Designing a minibinder for a Lotharella PDZ domain-containing protein

The target is a PDZ domain-containing protein from Lotharella, or possibly one domain of it: MVLVEEVKIENDRNLDDQKVQIHRSAQLTIKFTGPLGMSIKGNKISSVSRGGLADKMGVKARTWHVAAVNGEKVPPNGDIACKMIRSSLSLRGEVDVSFSTSLMMVIFPQGALGMTLKGNRVVDTAQGGMASKAGVKPGCRITYVGHEKAPDNDDVVIAKILEQKQRTGQVTIFYERHRSPTALTEWPSLPG

The starting binder is a helical minibinder of 64 residues: SNGGLTDEQLRRIAEAFLLLHGDLDKFDAHVRYRAKKLGAPPEKYEEIIKAVFEVVQEIERERQ

Folding the sequences together gives this model.
């Protein structure tokens, strides 16, 4: 997109040559140092207690599931995940839980993201911009920037994004679909 | 003063613009939104917009 207003910006900057990496149903690992505040059946999360740690970290019942505990993959049936979590908390006081999530993870290279934020919610995307090409739509919420939870404060979210770009030259952003009466459908499922 | 905003605040607005948009048709609205959040009075917005635009141009030259 070329910038042509009364202001002068170099319009030959080519954002289209940059590669955006997109991962639907992204995995996310969260370290818990106390009661998780969620119930697990097999590898499925049957409930998340309002106000508990899992809720505060954005864990979603029914659409997320436990993929691994302390790096060890868990099966879809039985109570192995629950037992591993309880054992780790009892013996070590902490546990790393890896989730298969309903989040879309996008790795943005240098250049403009092509989105407008209010709080942690995307309220608009530029046609043909990197966010739009990655499938980000108005109504999505940013849940994580890198490994850090994104609060409902766009100044903080922007600062986190800038910090990562300065440090690594790219930024990883996790999105969840915002449920709206008239808008966004489900992210497409990944094959397999 | 640049509408009552510090050089650091102006640069952060410019960096946020380049990060989020880079599209000048969004520039005016972006700066007004951010200036309002920083407590700048509306009568200073045009001054702030001009100041932030100069910072955007400086950043763009630095990246060459």

The site has a nonpolar part and a charged part. The target's L113, L117, I158, I161 and L162 offer a greasy surface, beside a stretch of backbone from L113 to M115 that is open to hydrogen bonding, while its D124, D154 and D155 carry negative charge. The binder's first helix lies against the nonpolar part, and its second helix faces the aspartates. Nothing here has been tested at the bench: all structures and outcomes are computed. Each design is made from, and compared with, the best one so far, called the working design.

Does swapping G to R at position 22 and E to W at position 60 weaken or strengthen the binder's grip on the target? The binder's G22 sits in a loop and just grazes the target's A112, while E60, in the third helix, has no lasting contact with the target.

Prediction: Neither, the modelled grip is essentially unchanged. The binder shifts, and R22 brushes the target's A112, Q127, G128 and G129, while W60 finds no steady partner. Such glancing contacts probably bury too little surface to matter. Neither swap is kept.

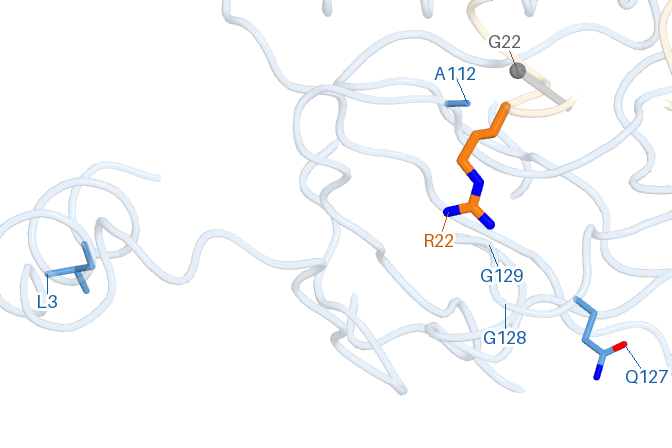
G to R at binder position 22 near the target's A112, Q127, G128 and G129, with the old side chain in gray, the new one in orange and target residues in blue. These views use one predicted model apiece and draw its polar contacts as dashes; only those that persist from model to model count as bonds in the text.

Is the design with L to I at position 19 and D to L at position 23 worth pursuing for binding? The binder's L19, in the first helix, makes a backbone hydrogen bond with the target's L113 and nestles against L113, I161, L162 and K165. D23 is a binder loop residue off the interface.

Prediction: No, it is expected to bind worse. The binder moves, and I19 keeps the backbone bond but rests only against the target's K165, while L23 skims A126. Isoleucine branches closer to the backbone than leucine, so it may fit this hydrophobic patch less well, although the loop swap could share the blame. Both are dropped.

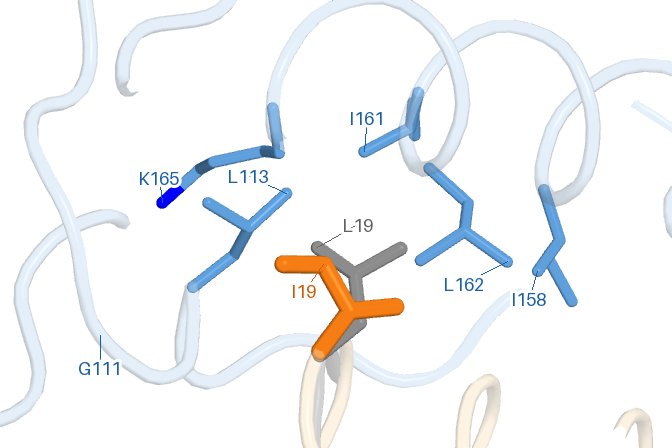
L to I at binder position 19, with the target's L113, I158, I161, L162 and K165.

Up, down, or flat: where does binding go after E to P at position 54? The binder's E54 lies in the third helix and makes no regular contact with the target.

Prediction: Up, in the model. P54 makes no regular contact either, though the binder settles differently on the site. Proline restricts the backbone and can bend a helix, so an indirect effect on the binder's shape is possible, but the contacts do not explain the gain. This becomes the working design.

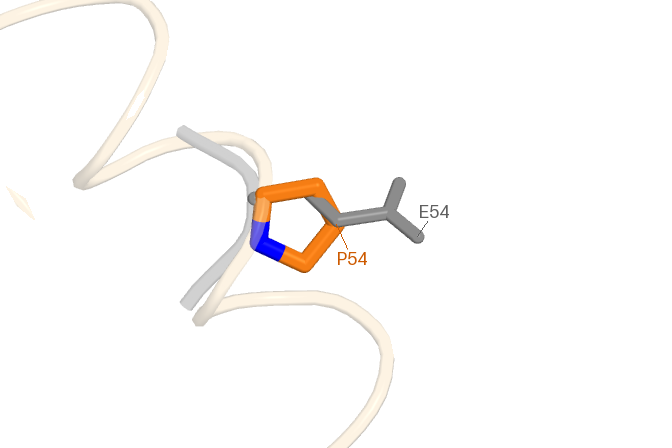
E to P at binder position 54, with no target residue near enough to draw.

How do L to Y at position 18 and Y to R at position 33 change affinity for the target? The binder's L18, in the first helix, lightly touches the target's A112. Its Y33, in the second helix, leans on the target's D154 and hydrogen bonds to it.

Prediction: They probably lower it a great deal. The binder can no longer be placed reliably, so there are no new contacts to trust. Arginine might seem a natural partner for aspartate, but it lacks the rigid aromatic ring that may help tyrosine fit here. With two swaps at once, the loss cannot be assigned to either, and the working design stands.

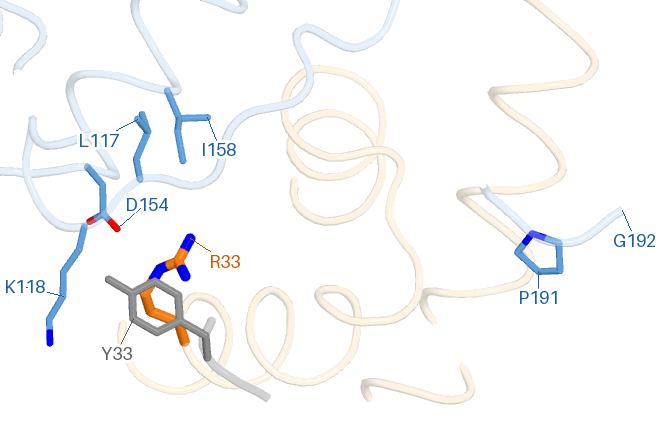
Y to R at binder position 33, with the target's L117, K118, D154 and I158.

How would you rate R to K at position 32 for affinity: positive, negative, or null? The binder's R32 is in the second helix but does not engage the target.

Prediction: Null, most likely. K32 also stays out of the interface, and trading one positive side chain for another presumably alters little that the target meets. The working design keeps R32.

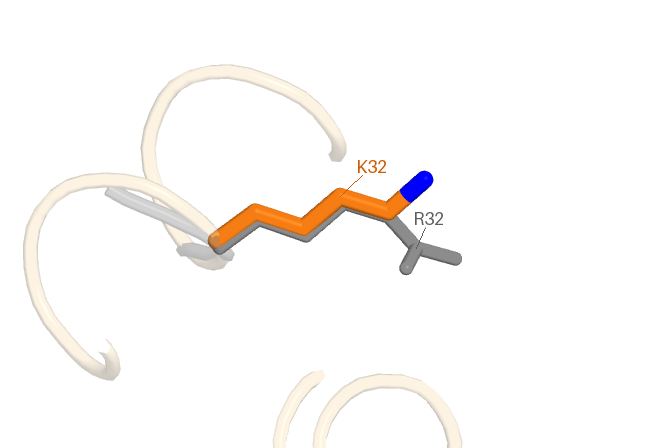
R to K at binder position 32, where no target residue is within drawing range.

Could you tell me whether Y to E at position 33 weakens or strengthens the grip? The binder's Y33 lies against the target's D154 and shares a hydrogen bond with it.

Prediction: It weakens the computed grip sharply, and no dependable bound arrangement emerges. Because this swap comes alone, the loss traces to position 33. Glutamate removes the ring and would set a negative charge beside the target's D154, and either change could be costly. Y33 stays.

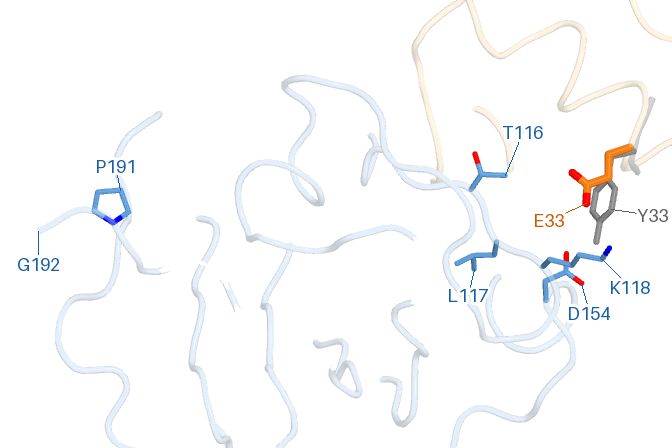
Y to E at binder position 33, with the target's T116, L117, K118 and D154.

Is the design with A to L at position 16 and R to V at position 34 worth pursuing? The binder's A16, in the first helix, sits against the target's I158. Its R34, in the second helix, forms salt bridges with the target's D154 and D155.

Prediction: No, it is predicted to bind far worse, and its place on the target becomes uncertain. Valine cannot pair with the aspartates, and leucine may be too bulky for the space that alanine fills. Either or both could be responsible, and neither is carried forward.

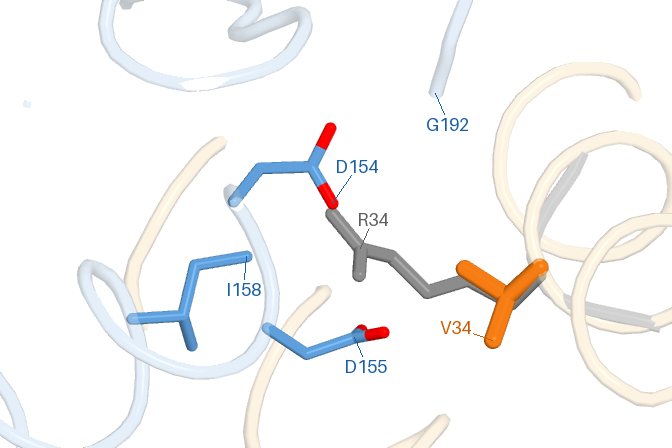
R to V at binder position 34, overlaid on the earlier design's pose, with the target's D154, D155 and I158.

Is binding up, down, or flat after H to S at position 30 and R to L at position 34? Both lie in the binder's second helix, where H30 has no steady target partner and R34 pairs with the target's D154 and D155.

Prediction: Down, and steeply so in the model, which yields no trustworthy complex. Leucine suits a helix better than valine but offers the aspartates no charge either. The lost salt bridges are the likeliest cause, though serine might also loosen the helix. The working design is unchanged.

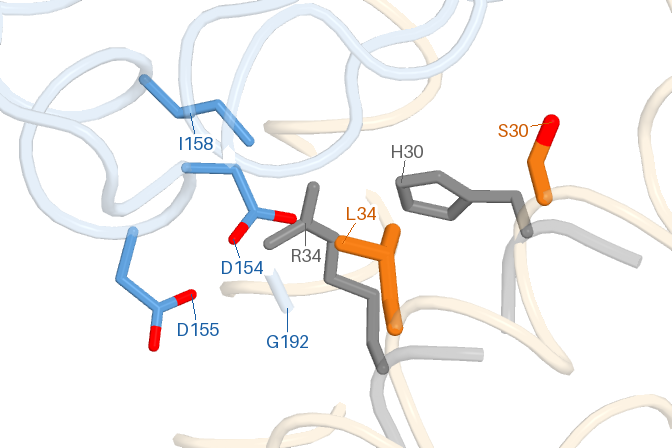
R to L at binder position 34 and H to S at position 30, with the target's D154, D155 and I158.

What do H to F at position 21 and R to A at position 34 do to affinity? The binder's H21, at the end of the first helix, rests on the target's T116, while its R34 reaches the acidic pair D154 and D155.

Prediction: They probably lower it greatly. The binder finds no convincing position on the target. Phenylalanine gives up histidine's polar character beside T116, which may contribute. Still, valine, leucine and alanine at position 34 all appear in heavy predicted losses, which suggests that the charge matters, even though each comes with another swap. Both swaps are set aside.

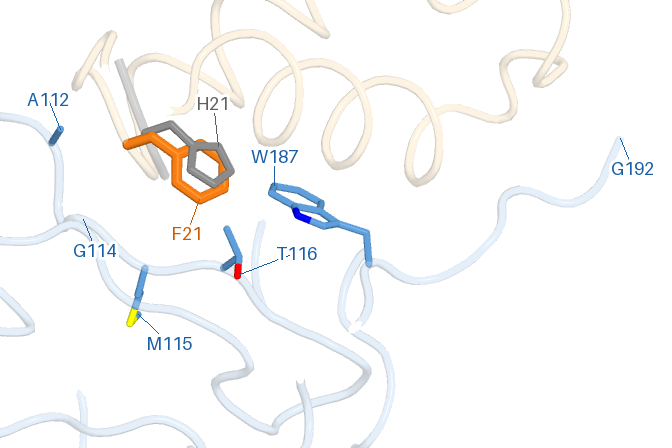
H to F at binder position 21, with the target's A112, G114, M115 and T116.

Would you rate Y to I at position 33 as positive, negative, or null for affinity? The binder's tyrosine meets the target's D154 through both close packing and a hydrogen bond.

Prediction: Strongly negative, most likely, with no reliable picture of the bound state. Isoleucine adds no charge, so repulsion cannot be the common reason for the losses at this position. What isoleucine, glutamate and arginine all lack is an aromatic ring tipped with a hydroxyl, and that combination is plausibly what suits the site. The swap is not kept.

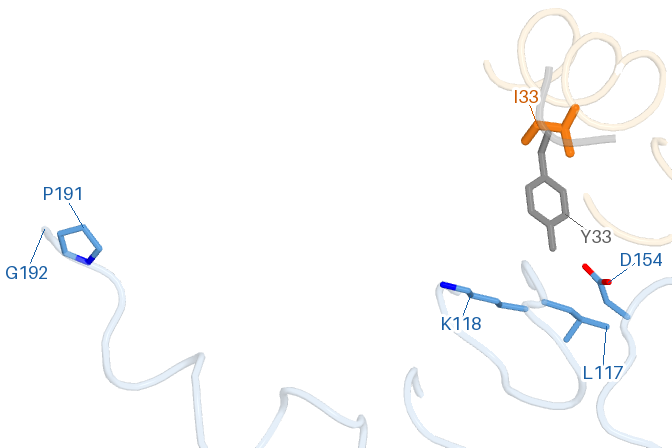
Y to I at binder position 33, with the target's L117, K118 and D154.

Do L to V at position 19 and K to E at position 37 weaken or strengthen the binder's hold? Its L19 fits against the target's L113, I161, L162 and K165, and its K37, in the second helix, makes salt bridges with the target's D154 and D155.

Prediction: They weaken the modelled hold severely, leaving the binder without a clear docking position. Valine is probably too short to fill the space leucine occupies, and glutamate would turn attraction to the aspartates into repulsion. The two effects cannot be separated here, and both swaps are discarded.

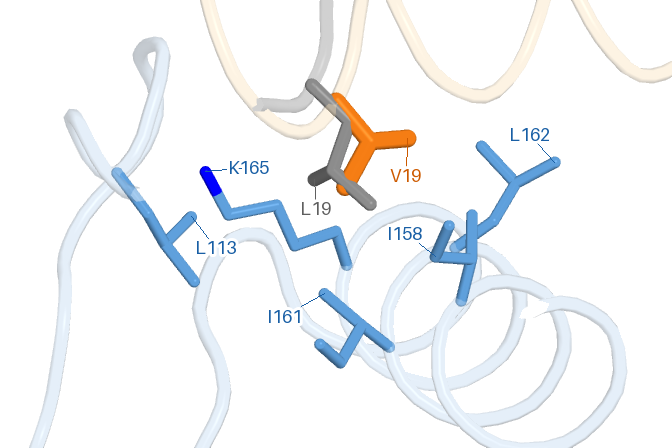
L to V at binder position 19, with the target's L113, I158, I161, L162 and K165.

Is it worth pursuing L to S at position 24 together with K to E at position 36? The binder's L24 is in the loop after the first helix and its K36 is in the second helix, and neither has a lasting contact with the target.

Prediction: Yes, it is expected to bind better. The binder repositions, yet S24 and E36 also remain off the interface, so direct contacts give no reason for the gain and neither swap can take the credit alone. Evidently a negative charge can be tolerated in this helix at a position that does not engage the aspartates. Both swaps join P54 in the working design.

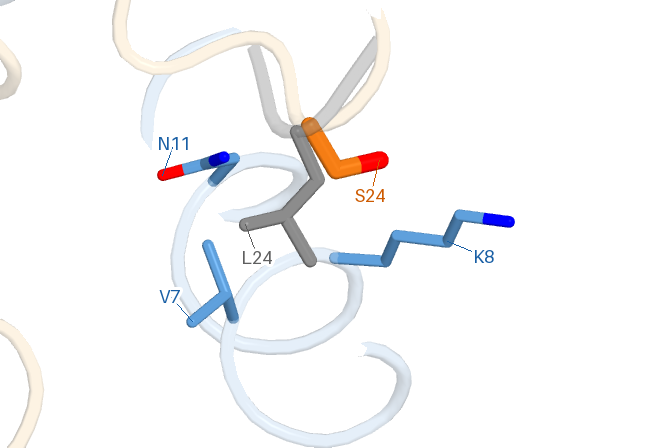
L to S at binder position 24, with the old binder overlaid on the new pose and the target's V7, K8 and N11 drawn.

Up, down, or flat: how does binding move after D to P at position 28 and R to K at position 34? In the binder's second helix, D28 has no steady target contact, and R34 bridges to the target's D154 and D155.

Prediction: Up, as computed. K34 retains the salt bridges to both aspartates, and P28 does not engage the target. This fits the idea that position 34 needs a positive charge more than it needs arginine itself. The gain could come from lysine's fit or from proline stiffening the early part of the helix. Both swaps enter the working design.

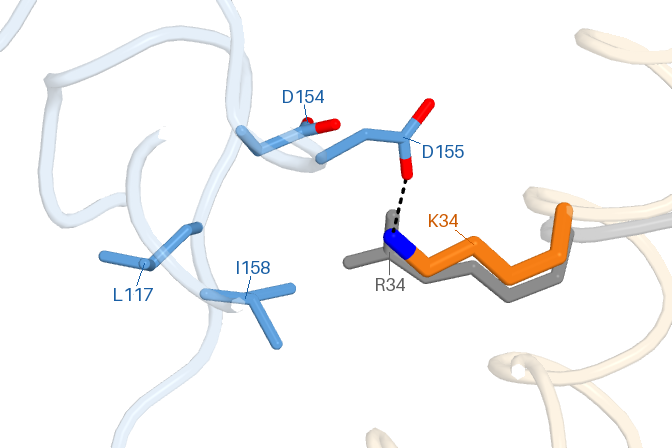
R to K at binder position 34, with the target's L117, D154, D155 and I158.

How does L to P at position 19 change affinity for the target? In the working design, L19 is tucked against the target's L113, I158, I161, L162 and K165, and its backbone hydrogen bonds to that of L113.

Prediction: It probably lowers it drastically, and the binder cannot be positioned with any assurance. Proline lacks leucine's reach and may also distort the first helix where it meets the target's backbone. Together with the isoleucine and valine designs, this suggests that the patch selects for shape as well as greasiness. L19 stays.

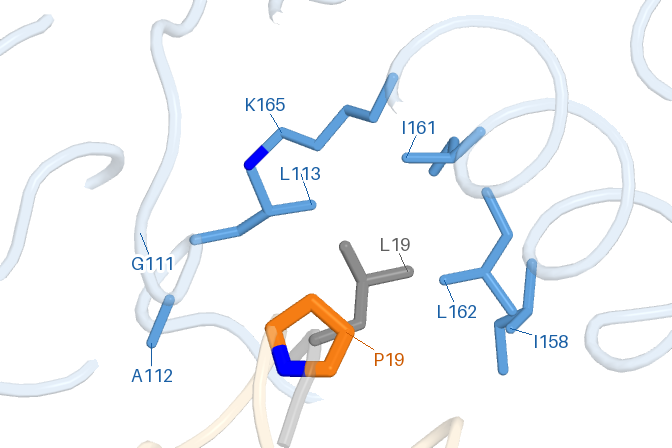
L to P at binder position 19, overlaid on the earlier design's pose, with the target's L113, I158, I161, L162 and K165.

Is Y to R at position 33, with P to D at position 41, positive, negative, or null for affinity? The binder's Y33 now presses against the target's K118 as well as D154, and still hydrogen bonds to D154. Its P41 lies in a loop outside the interface.

Prediction: Very negative, most likely, and no credible bound structure results. Arginine would lose the ring's packing and could be repelled by the target's K118. The loop swap may contribute, but the other designs altered at position 33 point toward the missing tyrosine. Neither swap is adopted.

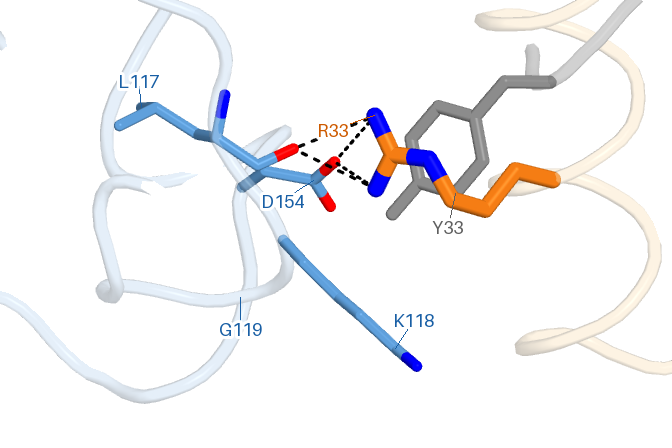
Y to R at binder position 33, with the target's L117, K118, G119 and D154.

The best design overall is predicted to bind far better than the start. It carries L to S at position 24, D to P at position 28, R to K at position 34, K to E at position 36 and E to P at position 54, giving this sequence: SNGGLTDEQLRRIAEAFLLLHGDSDKFPAHVRYKAEKLGAPPEKYEEIIKAVFPVVQEIERERQ

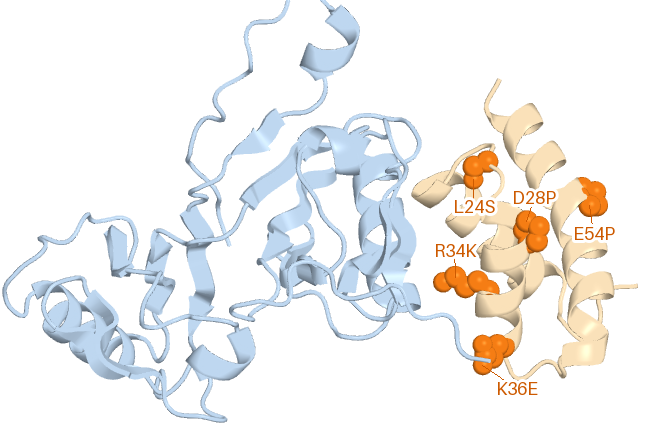
The whole final complex, with the target in pale blue, the binder in pale orange and the side chains that differ from the start as orange spheres.

What does this target want from a binder? On the first helix, the predictions favor leucine at position 19, filling the patch formed by the target's L113, I158, I161, L162 and K165. The binder's L20 bonds to the backbone of the target's G114 and M115 and lies against L117 and I158, though no swap tests it. A small A16 against the target's I158 and H21 against its T116 complete this face, but each is changed only alongside position 34, so their own needs are uncertain.

On the second helix, the predictions favor tyrosine at position 33 and positive side chains at positions 34 and 37, facing the target's D154 and D155. The evidence for tyrosine includes single swaps, while that for the charges comes from paired ones. The binder's K26 adds an untested salt bridge to the target's D124. The models argue against isoleucine, valine or proline at position 19, replacing the tyrosine at 33, a nonpolar residue at 34 and an acid at 37. They favor preserving this interface chemistry while exploring positions outside it, where some swaps improve predicted binding for reasons the contacts do not reveal.